Designing a minibinder for an S1 RNA-binding domain

The target is an S1 RNA-binding domain-containing protein from Bacillota, or possibly one domain of it: MASLLAEESMKEFNPHEVIEGTVVLVNRDEAYVDIGYKTEIPIAKKELAYPEPEAATDVVKVGDKINVYVVALGGENGLILSKTRADRLVAWEKVEKVKEEKQIIEVEILQVVKGGLLTTAFGLRGFIPASQIALHFVKDLNEFVGQKVEVEIMEADPKKQRLVLSRRRSNT

The starting binder has 69 residues: PYLFDIKDMNFKEIAKAIREFVKENPRPSKEKKKELRKVADKLYDAYKKGEESESLVIDMNFTIADANQ

Predicted complex (target, then binder):
């Protein structure tokens, strides 16, 4: 009878789900995360942030509650987890809500590219087409680089990782 | 910041630059190189037809940015 009760305490984990874990140990190379599994699962620093951090201690600390994505079952530790994939999925959920609610958001302009401006928002790569920068022609787009601008989301496609933005509407 | 500055290039020049980058650079994955080649072909075809579309510009810019990781 005692053995049946012990078996009932085991959690089940499914691939491709996002779950919350607690960081219980972090060193230079890895963070160990408690998700209610039989052991704490290490996550390599390359799976903690993008681009890869110099050290895992630069990204997380003991006691942090983080989202982790179950990449696969198996491997040496029984599970393979990723924080970067979880964070990206959560970021896309935020983007979809912002678009649905037609919120105006602030984004940072990274560089001028052919046909528009490359941006970052919620840790995601975004693009403002030239036609969507202003109602009128802007002579020198370089003056936007490094600035934060108000935009509306035109298109959000998490499968293609595409975030298309418009400044034109937010400035009228 | 290493798939070079294309903002002043036409679609033919961009397509050529992408093909040269893919040929010479080992860094992008096989999958990312495949997507770069697809975009280069679309850009060259659009240049030959004298057609530019906003959707192609969007596709081009995301594909290039993704190759930079």
């Amino acid at each position: 009878m005692a053995s049946l009760l012990a078996e009932e305490s085991m959690k089940e984990f499914n691939p491709h789900e996002v779950i919350e874990g607690t960081v219980v140990l972090v060193n230079r190379d890895e963070a160990y995360v408690d998700i209610g599994y039989k052991t704490e699962i290490p996550i390599a620093k390359k799976e903690l942030a993008y681009p890869e951090p110099e050290a895992a201690t630069d990204v997380v600390k003991v006691g942090d509650k983080i989202n982790v994505y179950v990449v696969a079952l198996g491997g040496e530790n029984g599970l393979i987890l990723s924080k970067t994939r979880a964070d990206r999925l959560v970021a896309w959920e935020k983007v979809e809500k912002v678009k649905e609610e037609k919120q105006i958001i602030e984004v940072e302009i990274l560089q001028v590219v052919k046909g528009g401006l490359l941006t970052t928002a919620f840790g995601l790569r975004g693009f403002i087409p030239a036609s969507q920068i202003a109602l009128h022609f802007v002579k020198d787009l370089n003056e936007f680089v490094g600035q934060k601008v108000e935009v509306e989301i035109m298109e959000a496609d998490p499968k293609k990782q595409r975030l298309v933005l418009s400044r034109r509407r937010s400035n009228t | 910041p290493y798939l070079f500055d294309i903002k002043d290039m036409n679609f033919k020049e961009i397509a050529k630059a992408i093909r040269e980058f893919v040929k010479e650079n080992p860094r992008p994955s096989k999958e990312k190189k495949k997507e770069l080649r697809k975009v280069a072909d679309k850009l060259y075809d659009a240049y030959k037809k004298g057609e530019e579309s906003e959707s192609l510009v969007i596709d081009m810019n995301f594909t290039i940015a993704d190759a930079n990781q």

The binder's fourth helix lies against target strands carrying Arg125, Phe127 and Arg162, while its N-terminal region meets target Val112, Val113 and the loop residue Lys114. All structures and binding effects here are computed, and experiments might show something different. Each design is built from and compared with the reference, the best design so far.

What happens on changing binder alanine 65, which rests against target Arg125 from the fourth helix, to leucine?

Result: Predicted binding is stronger, and this becomes the reference. Leu65 keeps that contact, adds a backbone hydrogen bond to Arg125 and reaches target Leu118. The added hydrophobic packing probably outweighs the loss of binder Asp66's salt bridge to Arg125.

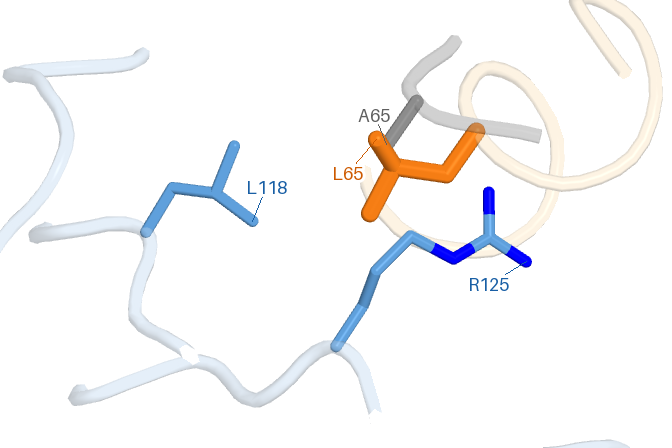
Alanine 65 to leucine, with the old side chain gray, the new one orange, and target Leu118 and Arg125 blue. Each close-up shows one of several predicted models, with close polar atoms joined by dashes; some don't hold up in repeat predictions, and the text doesn't count them.

What about alanine 17 to valine with valine 57 to isoleucine? Binder Ala17, in the second helix, has no lasting target contact; Val57, in the fourth, touches target Gly115 and Phe127.

Result: The design ranks higher, and both substitutions are kept. Val17 stays off the interface, while Ile57 meets Phe127. A larger hydrophobic group may suit that ring, but neither substitution can be credited alone.

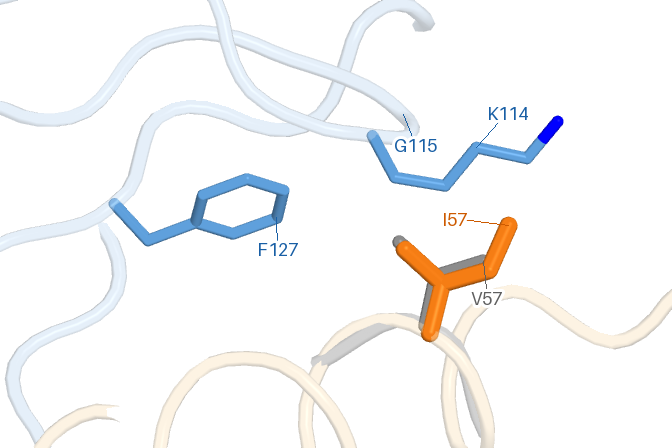
Valine 57 to isoleucine, with target Lys114, Gly115 and Phe127.

How does the second helix respond to phenylalanine 11 to tyrosine and glutamate 20 to lysine? Binder Phe11 grazes target Lys114, and Glu20 has no regular target partner.

Result: The pair is predicted to be neutral, so the reference stands. Tyr11 and Lys20 remain just as peripheral, which may explain why.

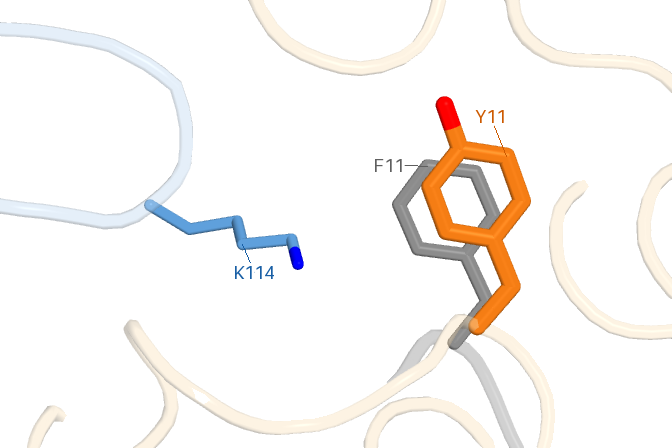
Phenylalanine 11 to tyrosine, with target Lys114.

What if we change methionine 60 to glutamate, phenylalanine 62 to glutamate and glutamine 69 to glycine? In the fourth helix, Met60 touches target Lys114, and Phe62 lies against target Gly126, Phe127, Arg162 and Leu163. The binder's terminal Gln69 meets target Tyr50.

Result: This design scores far below the reference and is dropped. It cannot be placed reliably on the target, so its contacts are unknown. Putting charges in place of nonpolar packing groups is a plausible cause.

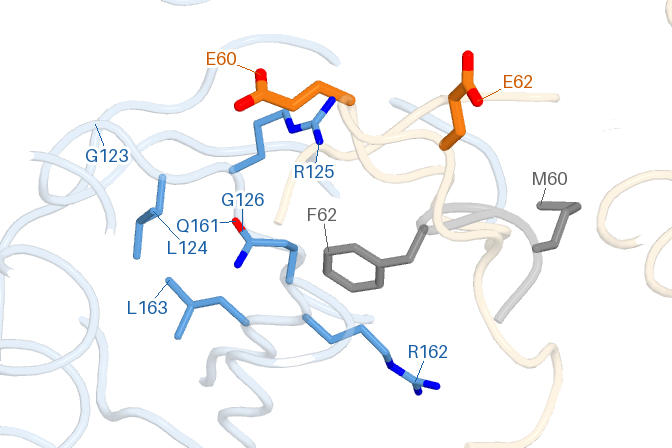
Phenylalanine 62 and methionine 60 to glutamate, overlaid on the reference pose near target Arg125, Gly126, Arg162 and Leu163.

How do isoleucine 14 to leucine and leucine 65 to asparagine fare? Ile14, in the binder's second helix, touches target Lys114; Leu65 engages target Leu118 and Arg125.

Result: Predicted affinity decreases sharply, and neither is kept. Leu14 still meets Lys114, but Asn65 touches only Arg125, without the backbone hydrogen bond. Losing the Leu118 packing may be responsible, despite new contacts from binder Phe62 and Gln69.

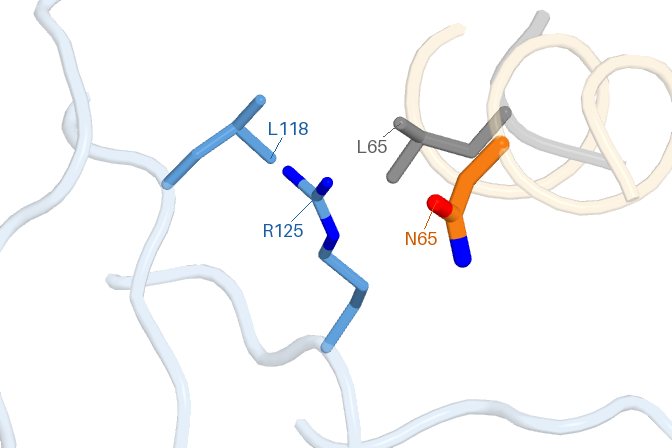
Leucine 65 to asparagine, with target Leu118 and Arg125.

What does isoleucine 58 to tyrosine do? From the fourth helix, Ile58 contacts target Phe127, Pro129 and Val164.

Result: The design ranks far lower and is set aside. Tyr58 loses Pro129, although it reaches target Arg162 and hydrogen-bonds to the target backbone at Gln161 and Leu163. This nonpolar patch seems to prefer a compact aliphatic group, and new hydrogen bonds need not repay the cost of removing a hydroxyl from water.

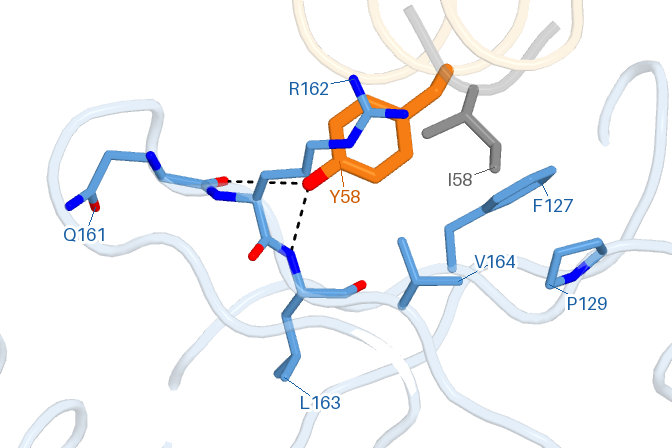
Isoleucine 58 to tyrosine, with target Phe127, Pro129 and Gln161 through Val164.

What comes of combining tyrosine 2 to asparagine, phenylalanine 11 to tyrosine and glutamate 31 to lysine? Binder Phe11 brushes target Lys114; neither Tyr2, in the opening loop, nor Glu31, in the third helix, consistently touches the target.

Result: The combination is predicted to be beneficial and becomes the reference. The new residues engage the target no more than the old. Binder Ile57 gains contact with Lys114, but it also did so in the neutral Tyr11 design, so the contacts leave this gain unexplained.

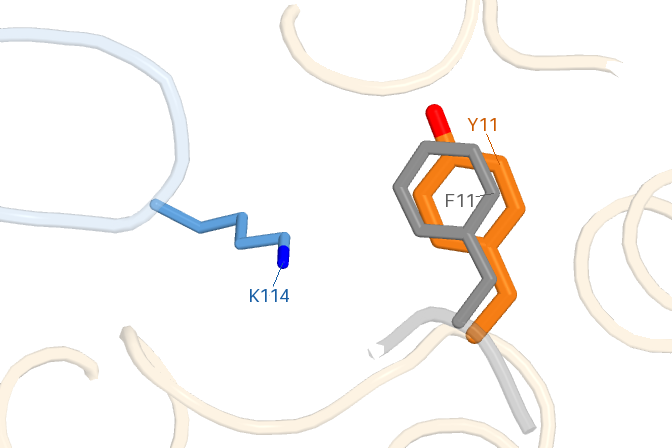
Phenylalanine 11 to tyrosine, beside target Lys114.

What about lysine 7 to glutamate with methionine 9 to glutamate? Lys7, in the binder's first helix, lies on target Val112 and Val113, and the backbone of Met9, in the following loop, hydrogen-bonds to target Lys114.

Result: Predicted binding is much weaker, and the reference stays. Both glutamates merely skim Lys114. Binder Phe4 replaces Leu3 against Val113, and binder Asp8 takes over the backbone bond. The shorter, acidic side chains may fit poorly here, shifting the segment.

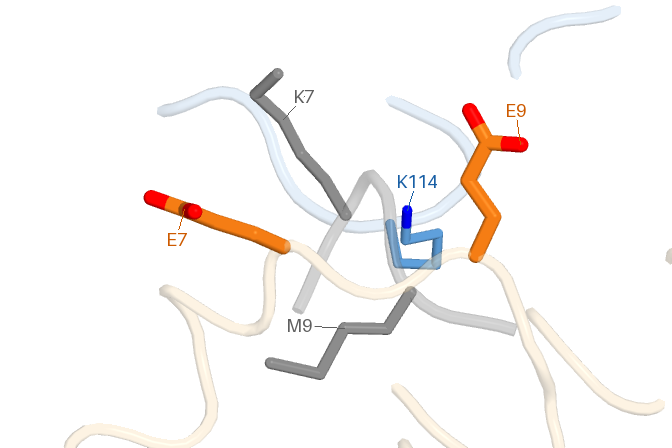
Lysine 7 and methionine 9 to glutamate near target Lys114, with the old binder overlaid on the new pose.

What follows from changing asparagine 61, a fourth-helix residue hydrogen-bonded to the backbone of target Lys114, to leucine?

Result: The design ranks about level with the reference, which is retained. Leu61 settles against target Val113 and Phe127. That packing may offset the loss of both the hydrogen bond and binder Asp59's salt bridge to target Arg162.

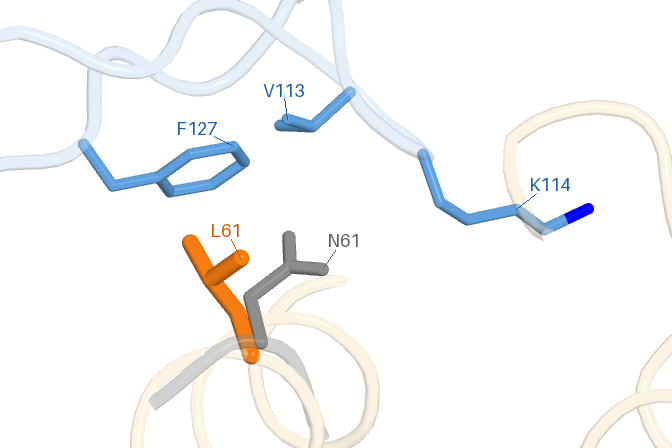
Asparagine 61 to leucine, with target Val113, Lys114 and Phe127.

And asparagine 61 to proline with phenylalanine 62 to leucine? Binder Asn61 bonds to target Lys114, while Phe62 spans the target strands bearing Phe127 and Leu163.

Result: The pair is predicted to be strongly deleterious and is discarded. No trustworthy bound arrangement emerges. Proline may distort the helix, and leucine may cover less surface than the ring.

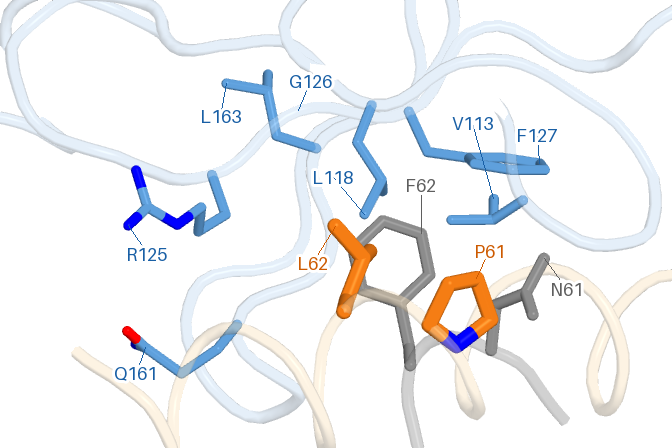
Asparagine 61 to proline and phenylalanine 62 to leucine, with target Val113, Gly126, Phe127 and Leu163.

How do isoleucine 14 to glutamine, phenylalanine 62 to isoleucine and leucine 65 to aspartate compare? Binder Ile14 touches target Lys114, Phe62 spans those same strands, and Leu65 meets target Leu118 and Arg125.

Result: Predicted affinity decreases greatly, so none carries forward. Gln14 and Asp65 keep those partners, and Asp65 adds a salt bridge to Arg125, but Ile62 touches only target Arg162. Lost aromatic packing and a charge beside Leu118 could both contribute.

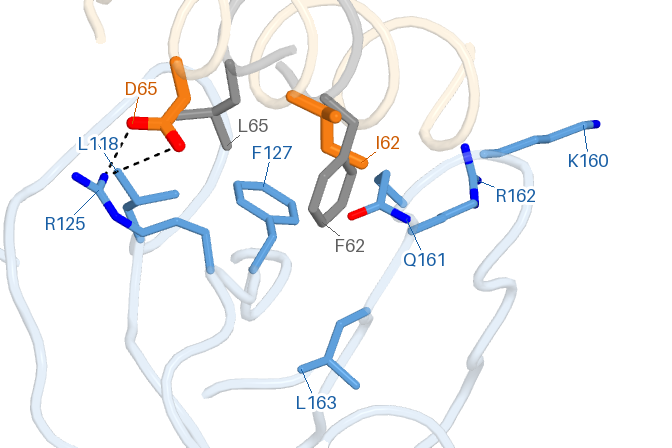
Phenylalanine 62 to isoleucine and leucine 65 to aspartate, with target Leu118, Arg125, Phe127 and Arg162.

What if the substitutions are asparagine 61 to glycine, phenylalanine 62 to lysine and leucine 65 to arginine? The original residues' target partners include Lys114, Phe127 and Leu118, respectively.

Result: The design ranks far below the reference and is rejected. Its position on the target is uncertain. Target Arg125 and Arg162 may repel the new positive charges, and glycine may loosen the helix.

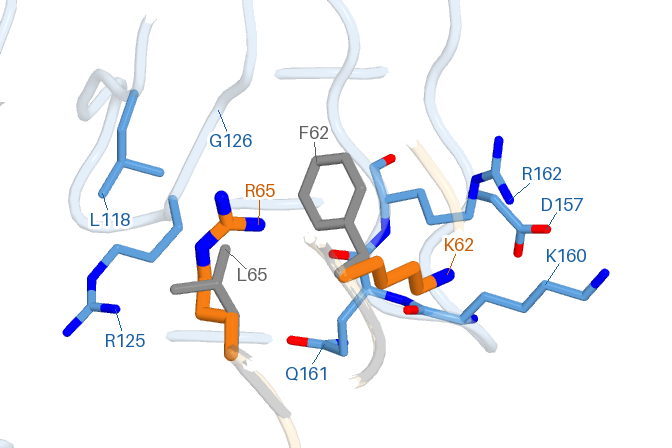
Phenylalanine 62 to lysine and leucine 65 to arginine, overlaid on the reference pose near target Leu118, Arg125 and Arg162.

How does lysine 7 to tyrosine fare, at the binder position touching target Val112 and Val113?

Result: Predicted binding is weaker, so lysine stays. Tyr7 keeps both valines and adds packing and a backbone hydrogen bond to target Lys114, but binder Leu3 loses Val113. As in the Glu7 design, the N-terminal fit may be disturbed.

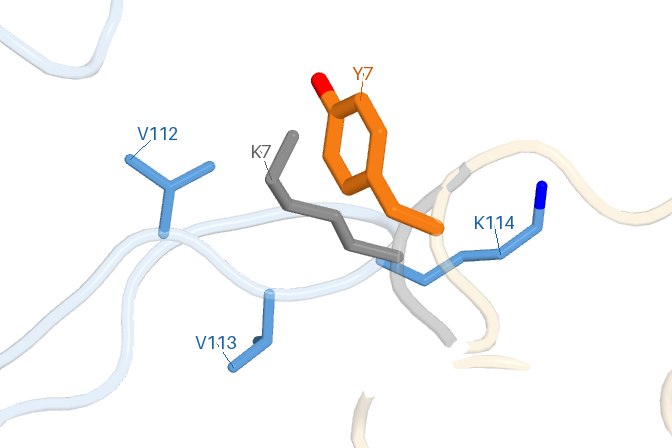
Lysine 7 to tyrosine, with target Val112, Val113 and Lys114.

What of glutamate 20 to lysine with valine 39 to isoleucine? These residues, in the binder's second and third helices, make no persistent target contact.

Result: Predicted affinity is essentially unchanged, as is the reference. Binder Ile58 picks up target Pro129, but both new residues stay off the interface, probably limiting their effect.

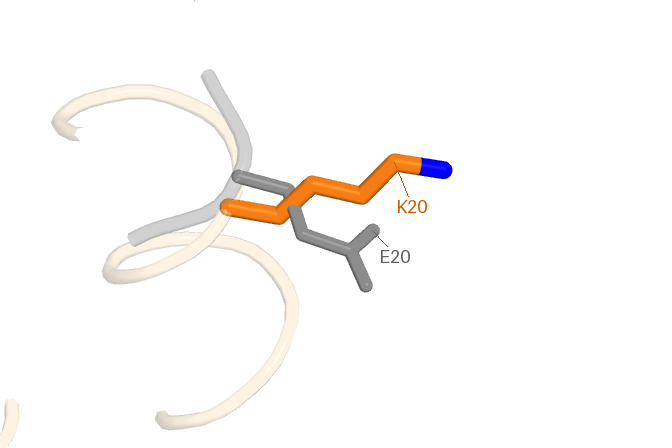
Glutamate 20 to lysine, with no target residue near enough to draw.

What does phenylalanine 62 to tyrosine do, adding a hydroxyl to the binder ring that contacts target Gly126, Phe127, Arg162 and Leu163?

Result: The design scores far below the reference and is not adopted. Tyr62 hydrogen-bonds to the target backbone at Arg125, Phe127 and Leu163 but stops packing against Gly126 and Leu163. Binder Leu3 and Lys7 also lose contacts. The hydroxyl probably displaces the ring from a close fit.

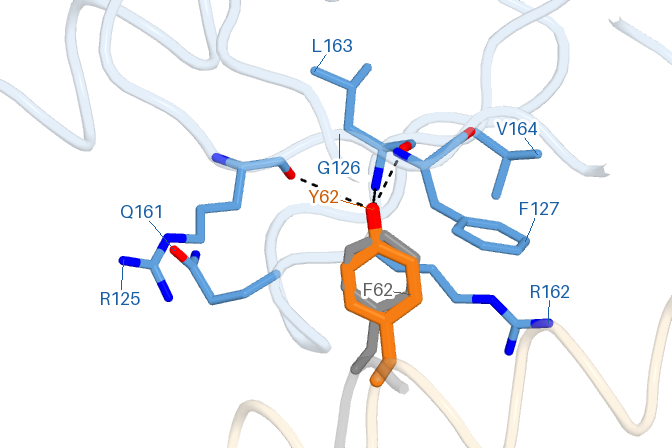
Phenylalanine 62 to tyrosine, with target Arg125 through Phe127 and Gln161 through Val164.

The best design carries Asn2, Tyr11, Val17, Lys31, Ile57 and Leu65, ranks far higher than the start, and has a confidently predicted interface: PNLFDIKDMNYKEIAKVIREFVKENPRPSKKKKKELRKVADKLYDAYKKGEESESLIIDMNFTILDANQ

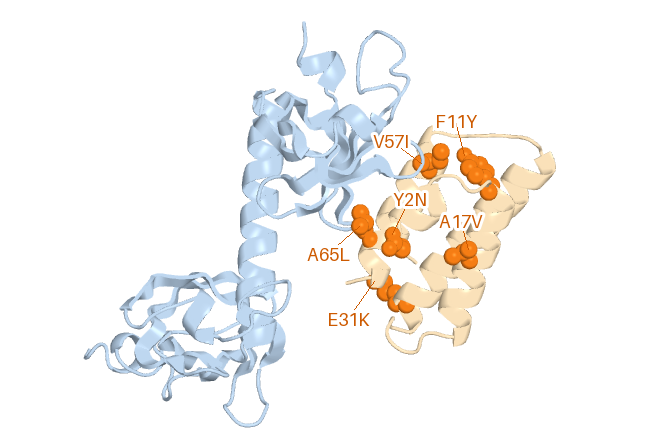
The final complex, with the target pale blue, the binder pale orange and side chains that differ from the start as orange spheres.

The predictions favor a hydrophobic face on the binder's fourth helix: isoleucine at 58 against target Phe127 and Val164, phenylalanine at 62 across the strands, and leucine at 65 reaching target Leu118. Isoleucine fits at 57, though it was tested only in combination, and 61 accepts asparagine or leucine. Near the N-terminus, they favor keeping binder Leu3 and Lys7 on the target's valines and Met9's backbone bonded to target Lys114.

They disfavor tyrosine at binder positions 58 and 62 and, less severely, at 7, despite the extra hydrogen bonds. Combinations with charged or polar residues at 62 or 65, aliphatic residues at 62, proline or glycine at 61, or glutamates at 7 and 9 also rank far lower, although each substitution's share is unresolved.